# Recognizing a charged and nonpolar surface on cyclic pyranopterin monophosphate synthase

A surface that mixes oily and charged groups poses a double problem: a partner must cover the nonpolar side chains while compensating any polar groups that it cuts off from water. The site on cyclic pyranopterin monophosphate synthase was of this kind, with a helix displaying isoleucines among arginine, lysine and glutamine, a strand on one side and a loop on the other.

Target sequence: MTRPSHLDDAGQARMVDVGAKDITHRTARAACRVACSPATVRLIADGRLPKGDVVAIARIAGIQAAKRTSDLIPLCHAVSLTHVHIDVDVEPDAGTVDIVADAHATDRTGVEMEALTAAAVAALTVYDMVKSVESGVRITDLRLVDKTGGASGDWHEDHTHDRSAVGEPARQVAARRDSDCAGPMRSSPE

Starting minibinder, 90 residues: SMSPGEKAHDAAFRKVFKDNGVDPEVAEESMKHLRRIFEGFVDGEIDDVTAKDFKGLVKYLFNNGKIPVSKKVLKDMQAAVQAEMDRAAQ

Here is the predicted structure of the unmutated complex.
Amino acid sequence: MTRPSHLDDAGQARMVDVGAKDITHRTARAACRVACSPATVRLIADGRLPKGDVVAIARIAGIQAAKRTSDLIPLCHAVSLTHVHIDVDVEPDAGTVDIVADAHATDRTGVEMEALTAAAVAALTVYDMVKSVESGVRITDLRLVDKTGGASGDWHEDHTHDRSAVGEPARQVAARRDSDCAGPMRSSPE
Amino acid sequence: SMSPGEKAHDAAFRKVFKDNGVDPEVAEESMKHLRRIFEGFVDGEIDDVTAKDFKGLVKYLFNNGKIPVSKKVLKDMQAAVQAEMDRAAQ
Repeated sequence: MTRPSHLDDAGQARMVDVGAKDITHRTARAACRVACSPATVRLIADGRLPKGDVVAIARIAGIQAAKRTSDLIPLCHAVSLTHVHIDVDVEPDAGTVDIVADAHATDRTGVEMEALTAAAVAALTVYDMVKSVESGVRITDLRLVDKTGGASGDWHEDHTHDRSAVGEPARQVAARRDSDCAGPMRSSPE
Repeated sequence: SMSPGEKAHDAAFRKVFKDNGVDPEVAEESMKHLRRIFEGFVDGEIDDVTAKDFKGLVKYLFNNGKIPVSKKVLKDMQAAVQAEMDRAAQ
């Protein structure tokens, strides 16, 4: 066994010296889905909900939430956001409202929590605006889709979601990187 | 304290209320709601909030009784949002 030894065997946490991380451009994308009846989603598409324009209000609420994530998630620090984008895709025939949130920052920490918080609050806002016309609306599949710019490298969710249509087992090399990843990063997440 | 963009929108809405003879108590109550939703949005170029989004917010408050003004005043407020957003984007 190589020395050094650790003296904090009495249950005290050992202070780890975290090196300063570089300031880099960092991105994260999150997604989620709101499931409603086709009739309710058609009201959203037509702008006919009692509370008003669902898409506009959901985008505003989500963007506001991204900017306030450190107020909502106690251990997140404020990050220097450079861009926040929310896309709300209204699909009446499917009975879905699909939300994608993108966050960009120039900072020492990533922005995955900002993207996730934005998507979640946008979804909650859709829920709130339709609850007077439909009970049982569901928010599902809140997840990180990808992130870039961290020291541990880029991350992209697995394509396992594509197998709902059937087809071959995933024996092929499944992951092709989307082309937006910066830098050569081979390290696995820790 | 208000940012420059928040101050500009505040002034634009107050002008619309004044030009249309809106009761001062109604104007002040309306500004309370407007300020809360415009807080922090009009300073930054860090988000993709559009004039359509802000006009939608003003209409949302109108539809829900939070800014009890006429439809003409609503249209003038939405025009003011468009003008202010256009000016800020230059």

All structures and binding outcomes described here were computed, and none was measured. Each mutant was built from and compared with the reference, meaning the best design up to that point.

## The binder's loop and third helix

The first mutant carried D47->T in the binder's loop, and predicted affinity was essentially unchanged. The aspartate had rested against target I63 and formed a salt bridge with target K67. Threonine kept only the I63 contact, suggesting that the ion pair was dispensable in this setting. The starting design remained the reference.

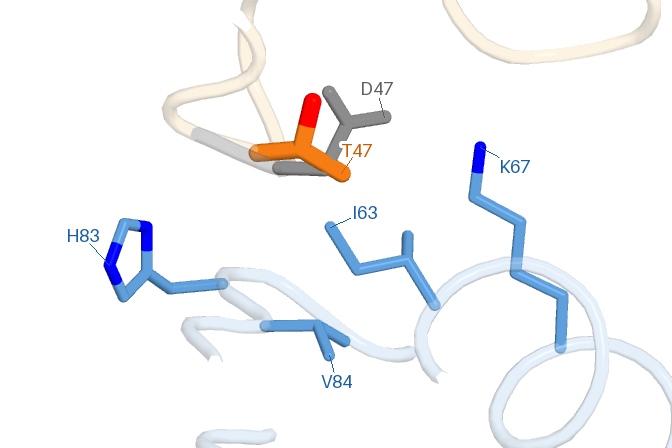
Binder D47->T beside target I63, K67, H83 and V84, with the old side chain gray, the new one orange and target residues blue. Each close-up shows one of several predicted models, with close polar atoms joined by dashes; a bond that most other predictions lack is treated as absent in the text.

Y60->F, in the binder's third helix, also had a neutral predicted effect and was not kept. Both rings lay against target K51, I57 and M129, although binder V49 lost its contact with target I60 in the mutant. The tyrosine hydroxyl apparently added little to what the ring supplied.

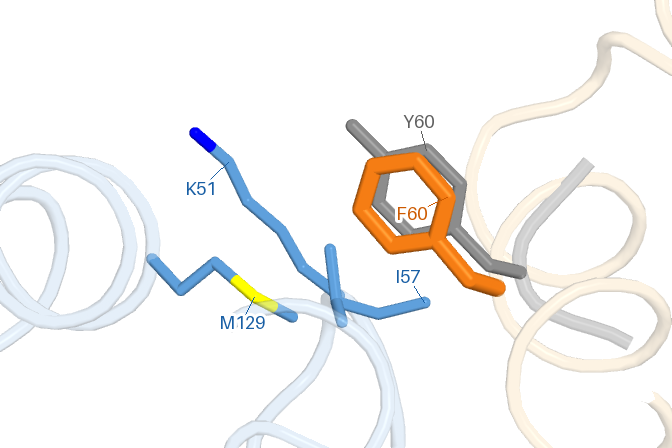
Binder Y60->F with target K51, I57 and M129.

A mutant combining E39->W and F41->S in the loop with D53->N in the third helix was expected to be a far weaker binder. In the reference, binder F41 covered target I60, I63 and Q64, binder D53 paired with target R59, and binder E39 only grazed Q64. The mutant could not be placed reliably on the target and was dropped. Losing both a ring and a charge was a plausible cause, but no single swap could be blamed.

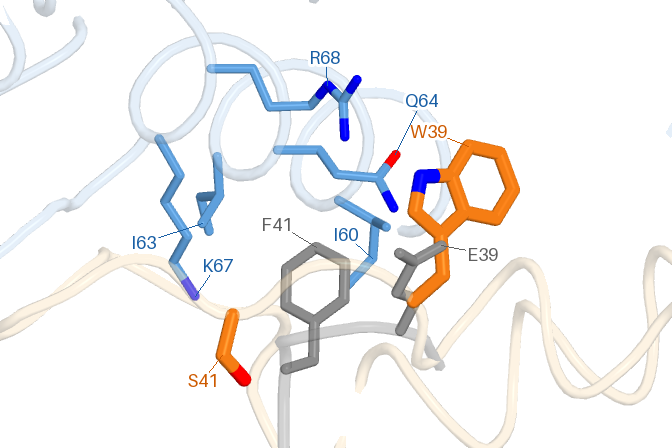
Binder F41->S and E39->W, laid onto the earlier design's pose, near target I60, I63, Q64, K67 and R68.

The loop swap D48->V was predicted to weaken binding and was discarded. Aspartate had formed a salt bridge with target R59 while touching and hydrogen-bonding to target H85. Valine could make neither polar interaction, which may explain the loss, though the modelled complex was too uncertain to show its contacts.

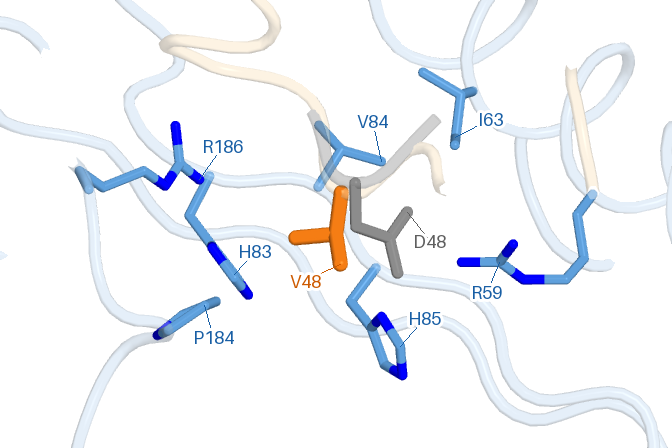
Binder D48->V among target R59, I63, H83, V84 and H85.

With F41->T, D47->V and Y60->K together, predicted affinity decreased sharply, and the reference stood. These swaps removed the two binder rings that lay on the target's isoleucines, along with the acid that paired with target K67. They also brought a positive charge to a position near target K51. No dependable binding arrangement emerged, and these possible costs could not be separated.

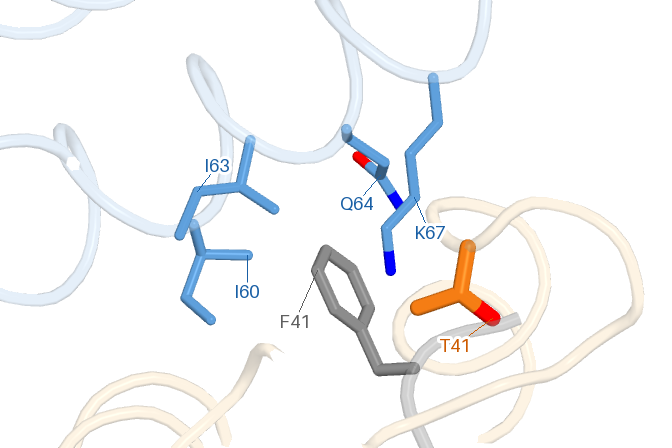
Binder F41->T, superimposed on the earlier design's pose, with target I60, I63, Q64 and K67.

The next mutant joined R36->T in the second helix, D48->L in the loop and G56->Y in the third helix, and the predicted effect was negative. Binder R36 and G56 had only brushed target Q64 and I57, respectively, whereas D48 had engaged target R59 and H85. The new contacts were uncertain. Given the valine result, leucine at 48 was a reasonable suspect, though its effect was not isolated. None of these swaps was retained.

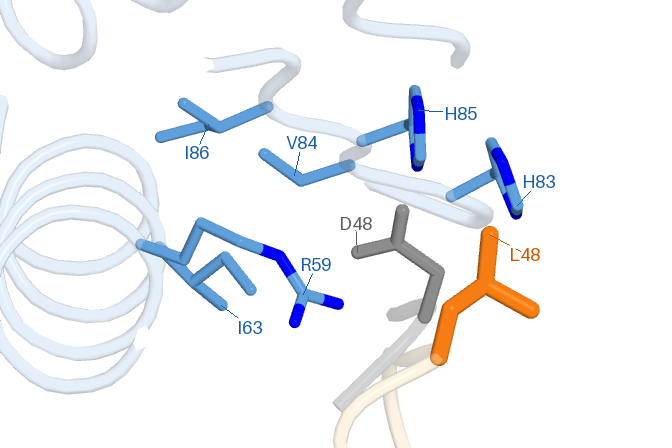
Binder D48->L near target R59, I63 and H83 through I86.

D48->S left predicted affinity about level, so the reference did not change. The salt bridge to target R59 disappeared, but the serine residue made a backbone hydrogen bond with R59, bonded to the backbone of target V84 and preserved the hydrogen bond to target H85. Set beside valine and leucine, this suggested that hydrogen bonding mattered more here than charge.

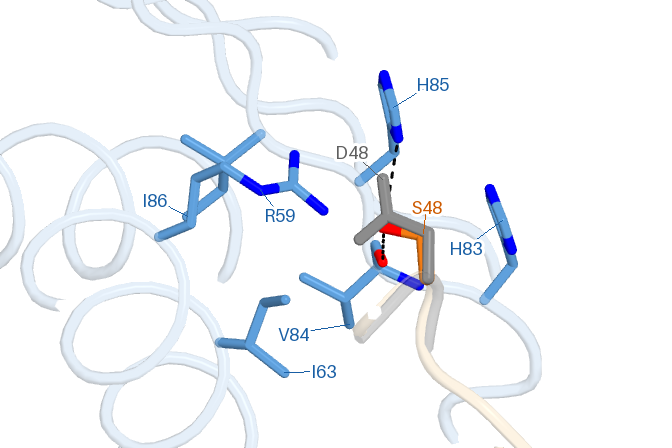
Binder D48->S with target R59, I63, V84 and H85.

The swap D47->G made no appreciable difference to predicted binding and was set aside. Glycine gave up the salt bridge and only skimmed target I63, H83 and V84. Meanwhile, binder E39 gained a backbone hydrogen bond to target K67, perhaps offsetting the loss.

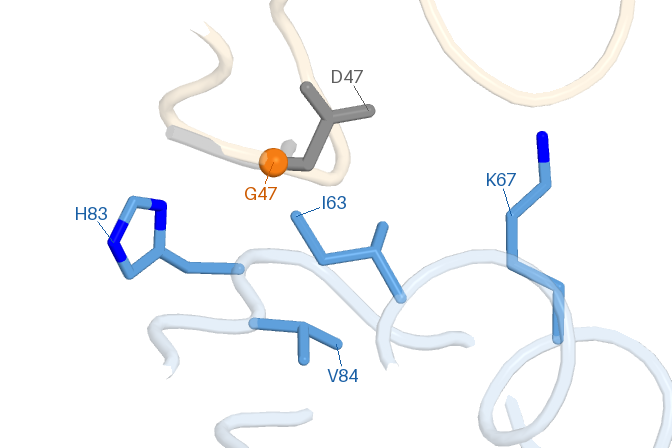
Binder D47->G beside target I63, K67, H83 and V84.

A mutant with F41->L was expected to bind about as well as the reference, which it did not replace. Leucine still lay against target I60 and I63 but no longer against Q64. An aliphatic side chain thus seemed an adequate substitute for the ring on this nonpolar patch.

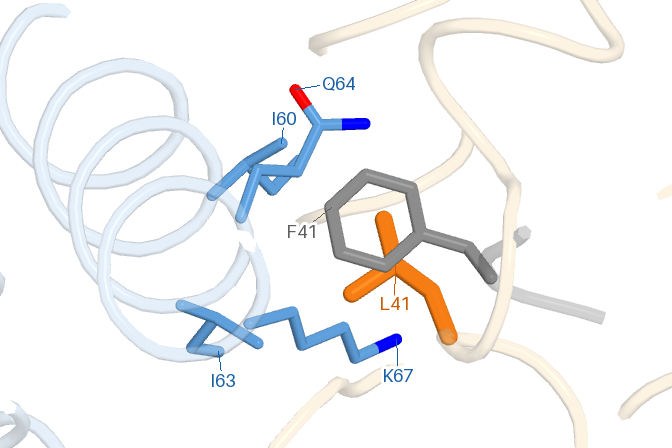
Binder F41->L with target I60, I63, Q64 and K67.

For binder D53->Y, the predicted effect was strongly negative, and the swap was rejected. From the third helix, aspartate had paired with target R59 and leaned on target I60. The tyrosine mutant had no trustworthy placement. Lost charge, added bulk or both could have been responsible.

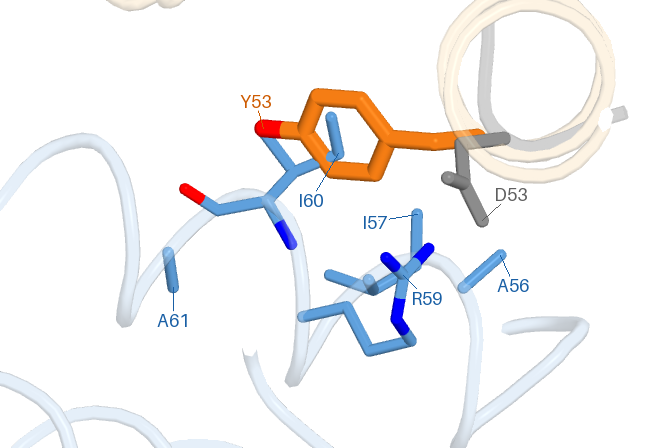
Binder D53->Y, overlaid on the earlier design's pose, near target A56, I57, R59 and I60.

## The binder's helices beside target Q64 and K51

I37->G, in the binder's second helix, was predicted to strengthen binding greatly. Isoleucine had scarcely reached target Q64, whereas glycine formed a backbone hydrogen bond with it, as did binder E39. Binder K52 also gained a salt bridge to target D53. In exchange, binder I46 and V49 lost their packing against target K67 and I60, respectively, and binder D48 lost its salt bridge to target R59. Removing the branched side chain probably let the main chain settle close to the glutamine's amide. This mutant became the reference.

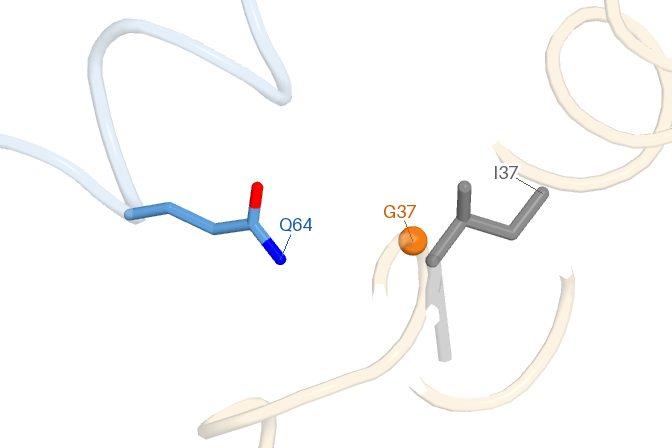
Binder I37->G next to target Q64.

Adding N63->L in the third helix increased predicted affinity, and the swap was carried forward with G37. Asparagine and leucine both made only glancing contact with target P50, K51 and G52, so the contacts did not explain the gain. Leucine's greater preference for helices was one possible contribution.

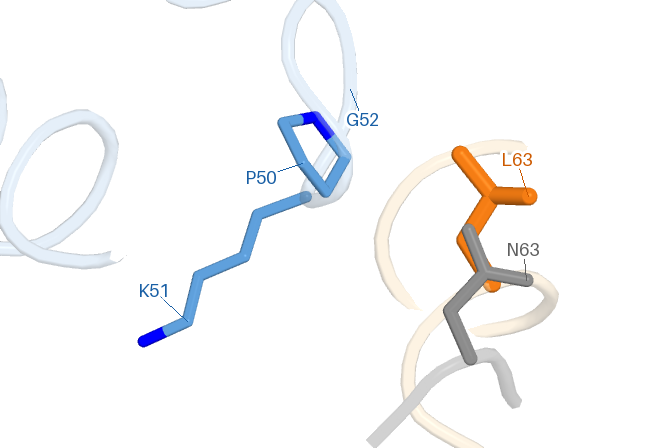
Binder N63->L beside target P50, K51 and G52.

## The binder's loop and the margins of the site

When D47->T was made in this updated reference, the predicted effect was negative, and aspartate stayed. Threonine touched target I63 but forfeited the salt bridge to target K67, and binder F54 lost contact with target I60. The same swap had been neutral in the starting design, so its cost appeared to depend on how the rest of the binder was seated.

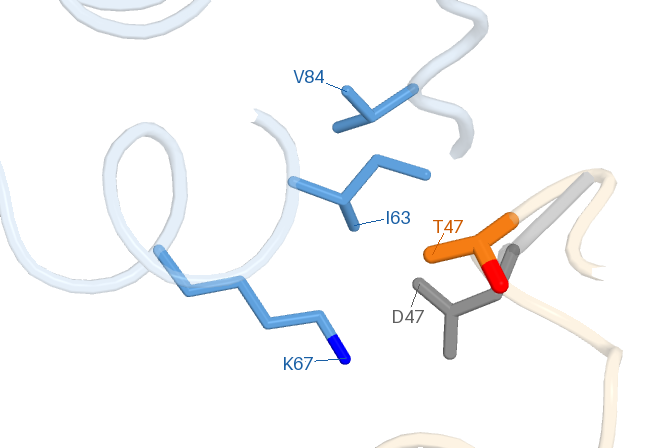
Binder D47->T with target I63, K67 and V84.

L63->D produced what was expected to be a weaker binder, and leucine was retained. Its light contact with target P50, K51 and G52 gave way to no persistent contact at all. Aspartate, like asparagine, is a poor helix former, so all three residues tried here fitted an explanation based on helix stability, although they did not prove it.

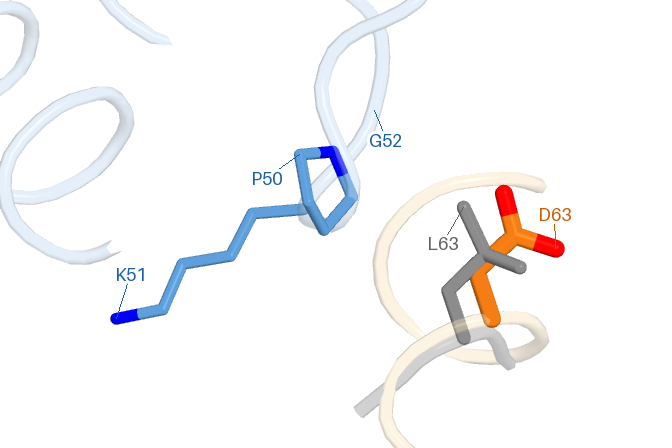
Binder L63->D near target P50, K51 and G52.

Predicted affinity held steady with F41->V, leaving the reference in place. Where phenylalanine had spanned target I60, I63 and Q64, valine reached only I63, and binder D53 ceased to pack against target R59. Possibly in compensation, binder I46 regained contact with target K67 and binder D48 recovered its salt bridge to R59.

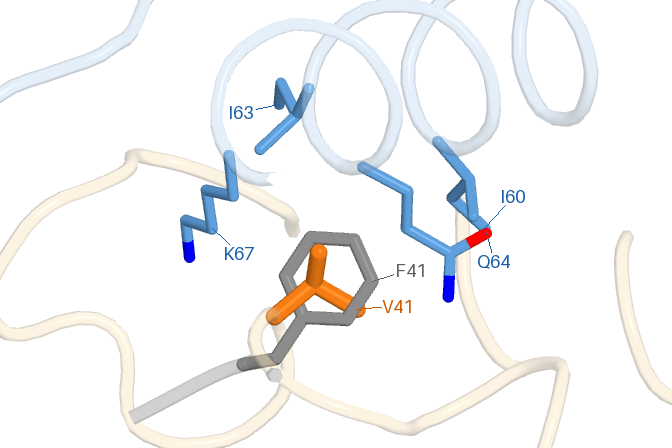
Binder F41->V with target I60, I63, Q64 and K67.

The combination of F41->V and I46->T in the loop with F54->L in the third helix was predicted to strengthen binding, and it became the reference. Threonine preserved the packing against target T82 and the main-chain hydrogen bond with target V84, while adding a hydrogen bond to target K67. Valine again touched only target I63, and leucine barely reached target I60, on which F54 had rested. Binder D43 and D48 gained salt bridges to target K67 and R59, respectively. Better polar partners for K67 offered a plausible explanation. F41->V alone had been neutral, but neither of the other swaps was tested separately, so the credit belonged to the set.

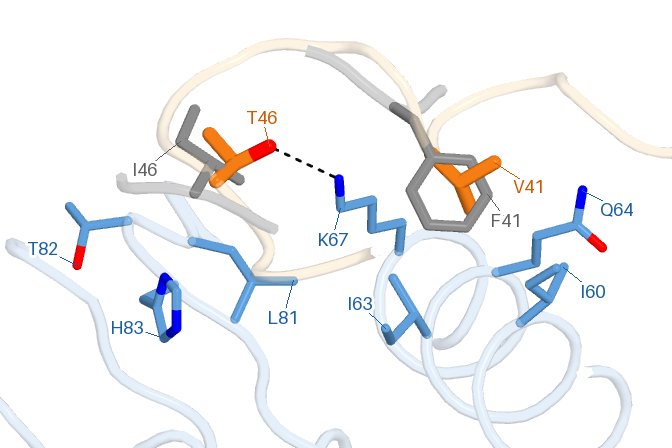
Binder I46->T and F41->V among target I60, I63, Q64, K67 and T82.

A mutant bearing D47->T, D53->E and, in the fourth helix, K75->E showed no clear change in predicted affinity and was not adopted. Threonine lost the salt bridge to target K67, binder E53 maintained the one to target R59, and position 75 had no lasting target contact before or after. Binder V49 gained contact with target I60, while binder D48 lost its backbone bond to R59 and its packing against target H85. Binder K52 also lost its pairing with target D53. A longer acid at binder position 53 seemed tolerable, although opposing effects might have cancelled.

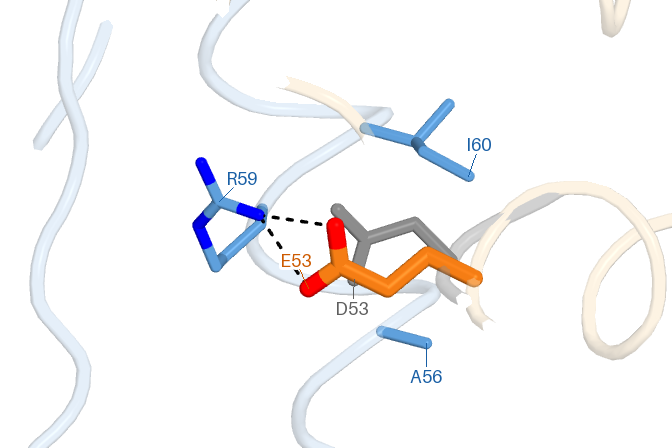
Binder D53->E beside target A56, R59 and I60.

The loop swap E39->S was predicted to neither strengthen nor weaken binding noticeably, and it was not kept. Serine lost the glutamate's salt bridge to target R68 but retained the backbone hydrogen bond to target Q64. That ion pair apparently contributed little, as is common when water competes for surface charges.

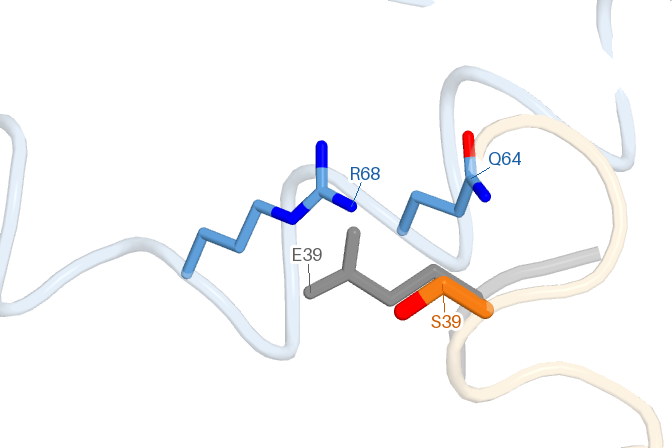
Binder E39->S with target Q64 and R68.

## The interface as a whole

The best design overall carried I37->G, F41->V, I46->T, F54->L and N63->L. It was expected to be a far stronger binder than the starting design, and its interface was modelled with confidence.

Final sequence: SMSPGEKAHDAAFRKVFKDNGVDPEVAEESMKHLRRGFEGVVDGETDDVTAKDLKGLVKYLFLNGKIPVSKKVLKDMQAAVQAEMDRAAQ

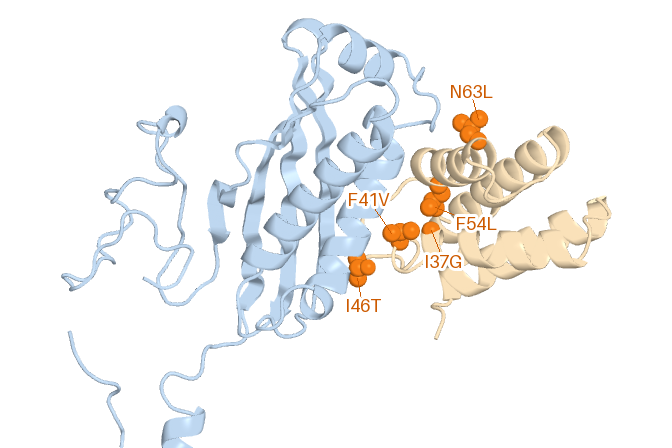
The whole final complex, with the target pale blue, the binder pale orange and side chains that differ from the start shown as orange spheres.

The predictions favored a binder that covered the target's isoleucines and surrounded them with polar partners. Binder V41, L57 and Y60 supplied nonpolar cover for target I57, I60 and I63. Position 41 accepted phenylalanine, leucine or valine, and position 60 accepted tyrosine or phenylalanine. Glycine at binder position 37, with its backbone bonded to target Q64, gave the largest predicted gain, and leucine was preferred at binder position 63 despite little contact.

Around that core, the predictions favored an acid at binder position 53 facing target R59, and a small hydrogen-bonding residue, aspartate or serine, at 48 facing target H85. In the best design, binder D43, T46 and D47 converged on target K67, with T46 also bonded to the backbone of the target's strand. The binder changes to avoid were nonpolar side chains at 48, tyrosine at 53, aspartate at 63 and combinations that put polar residues in place of the nonpolar cover. Removing the acid at 47 was also a risk, since its predicted value depended on the rest of the design.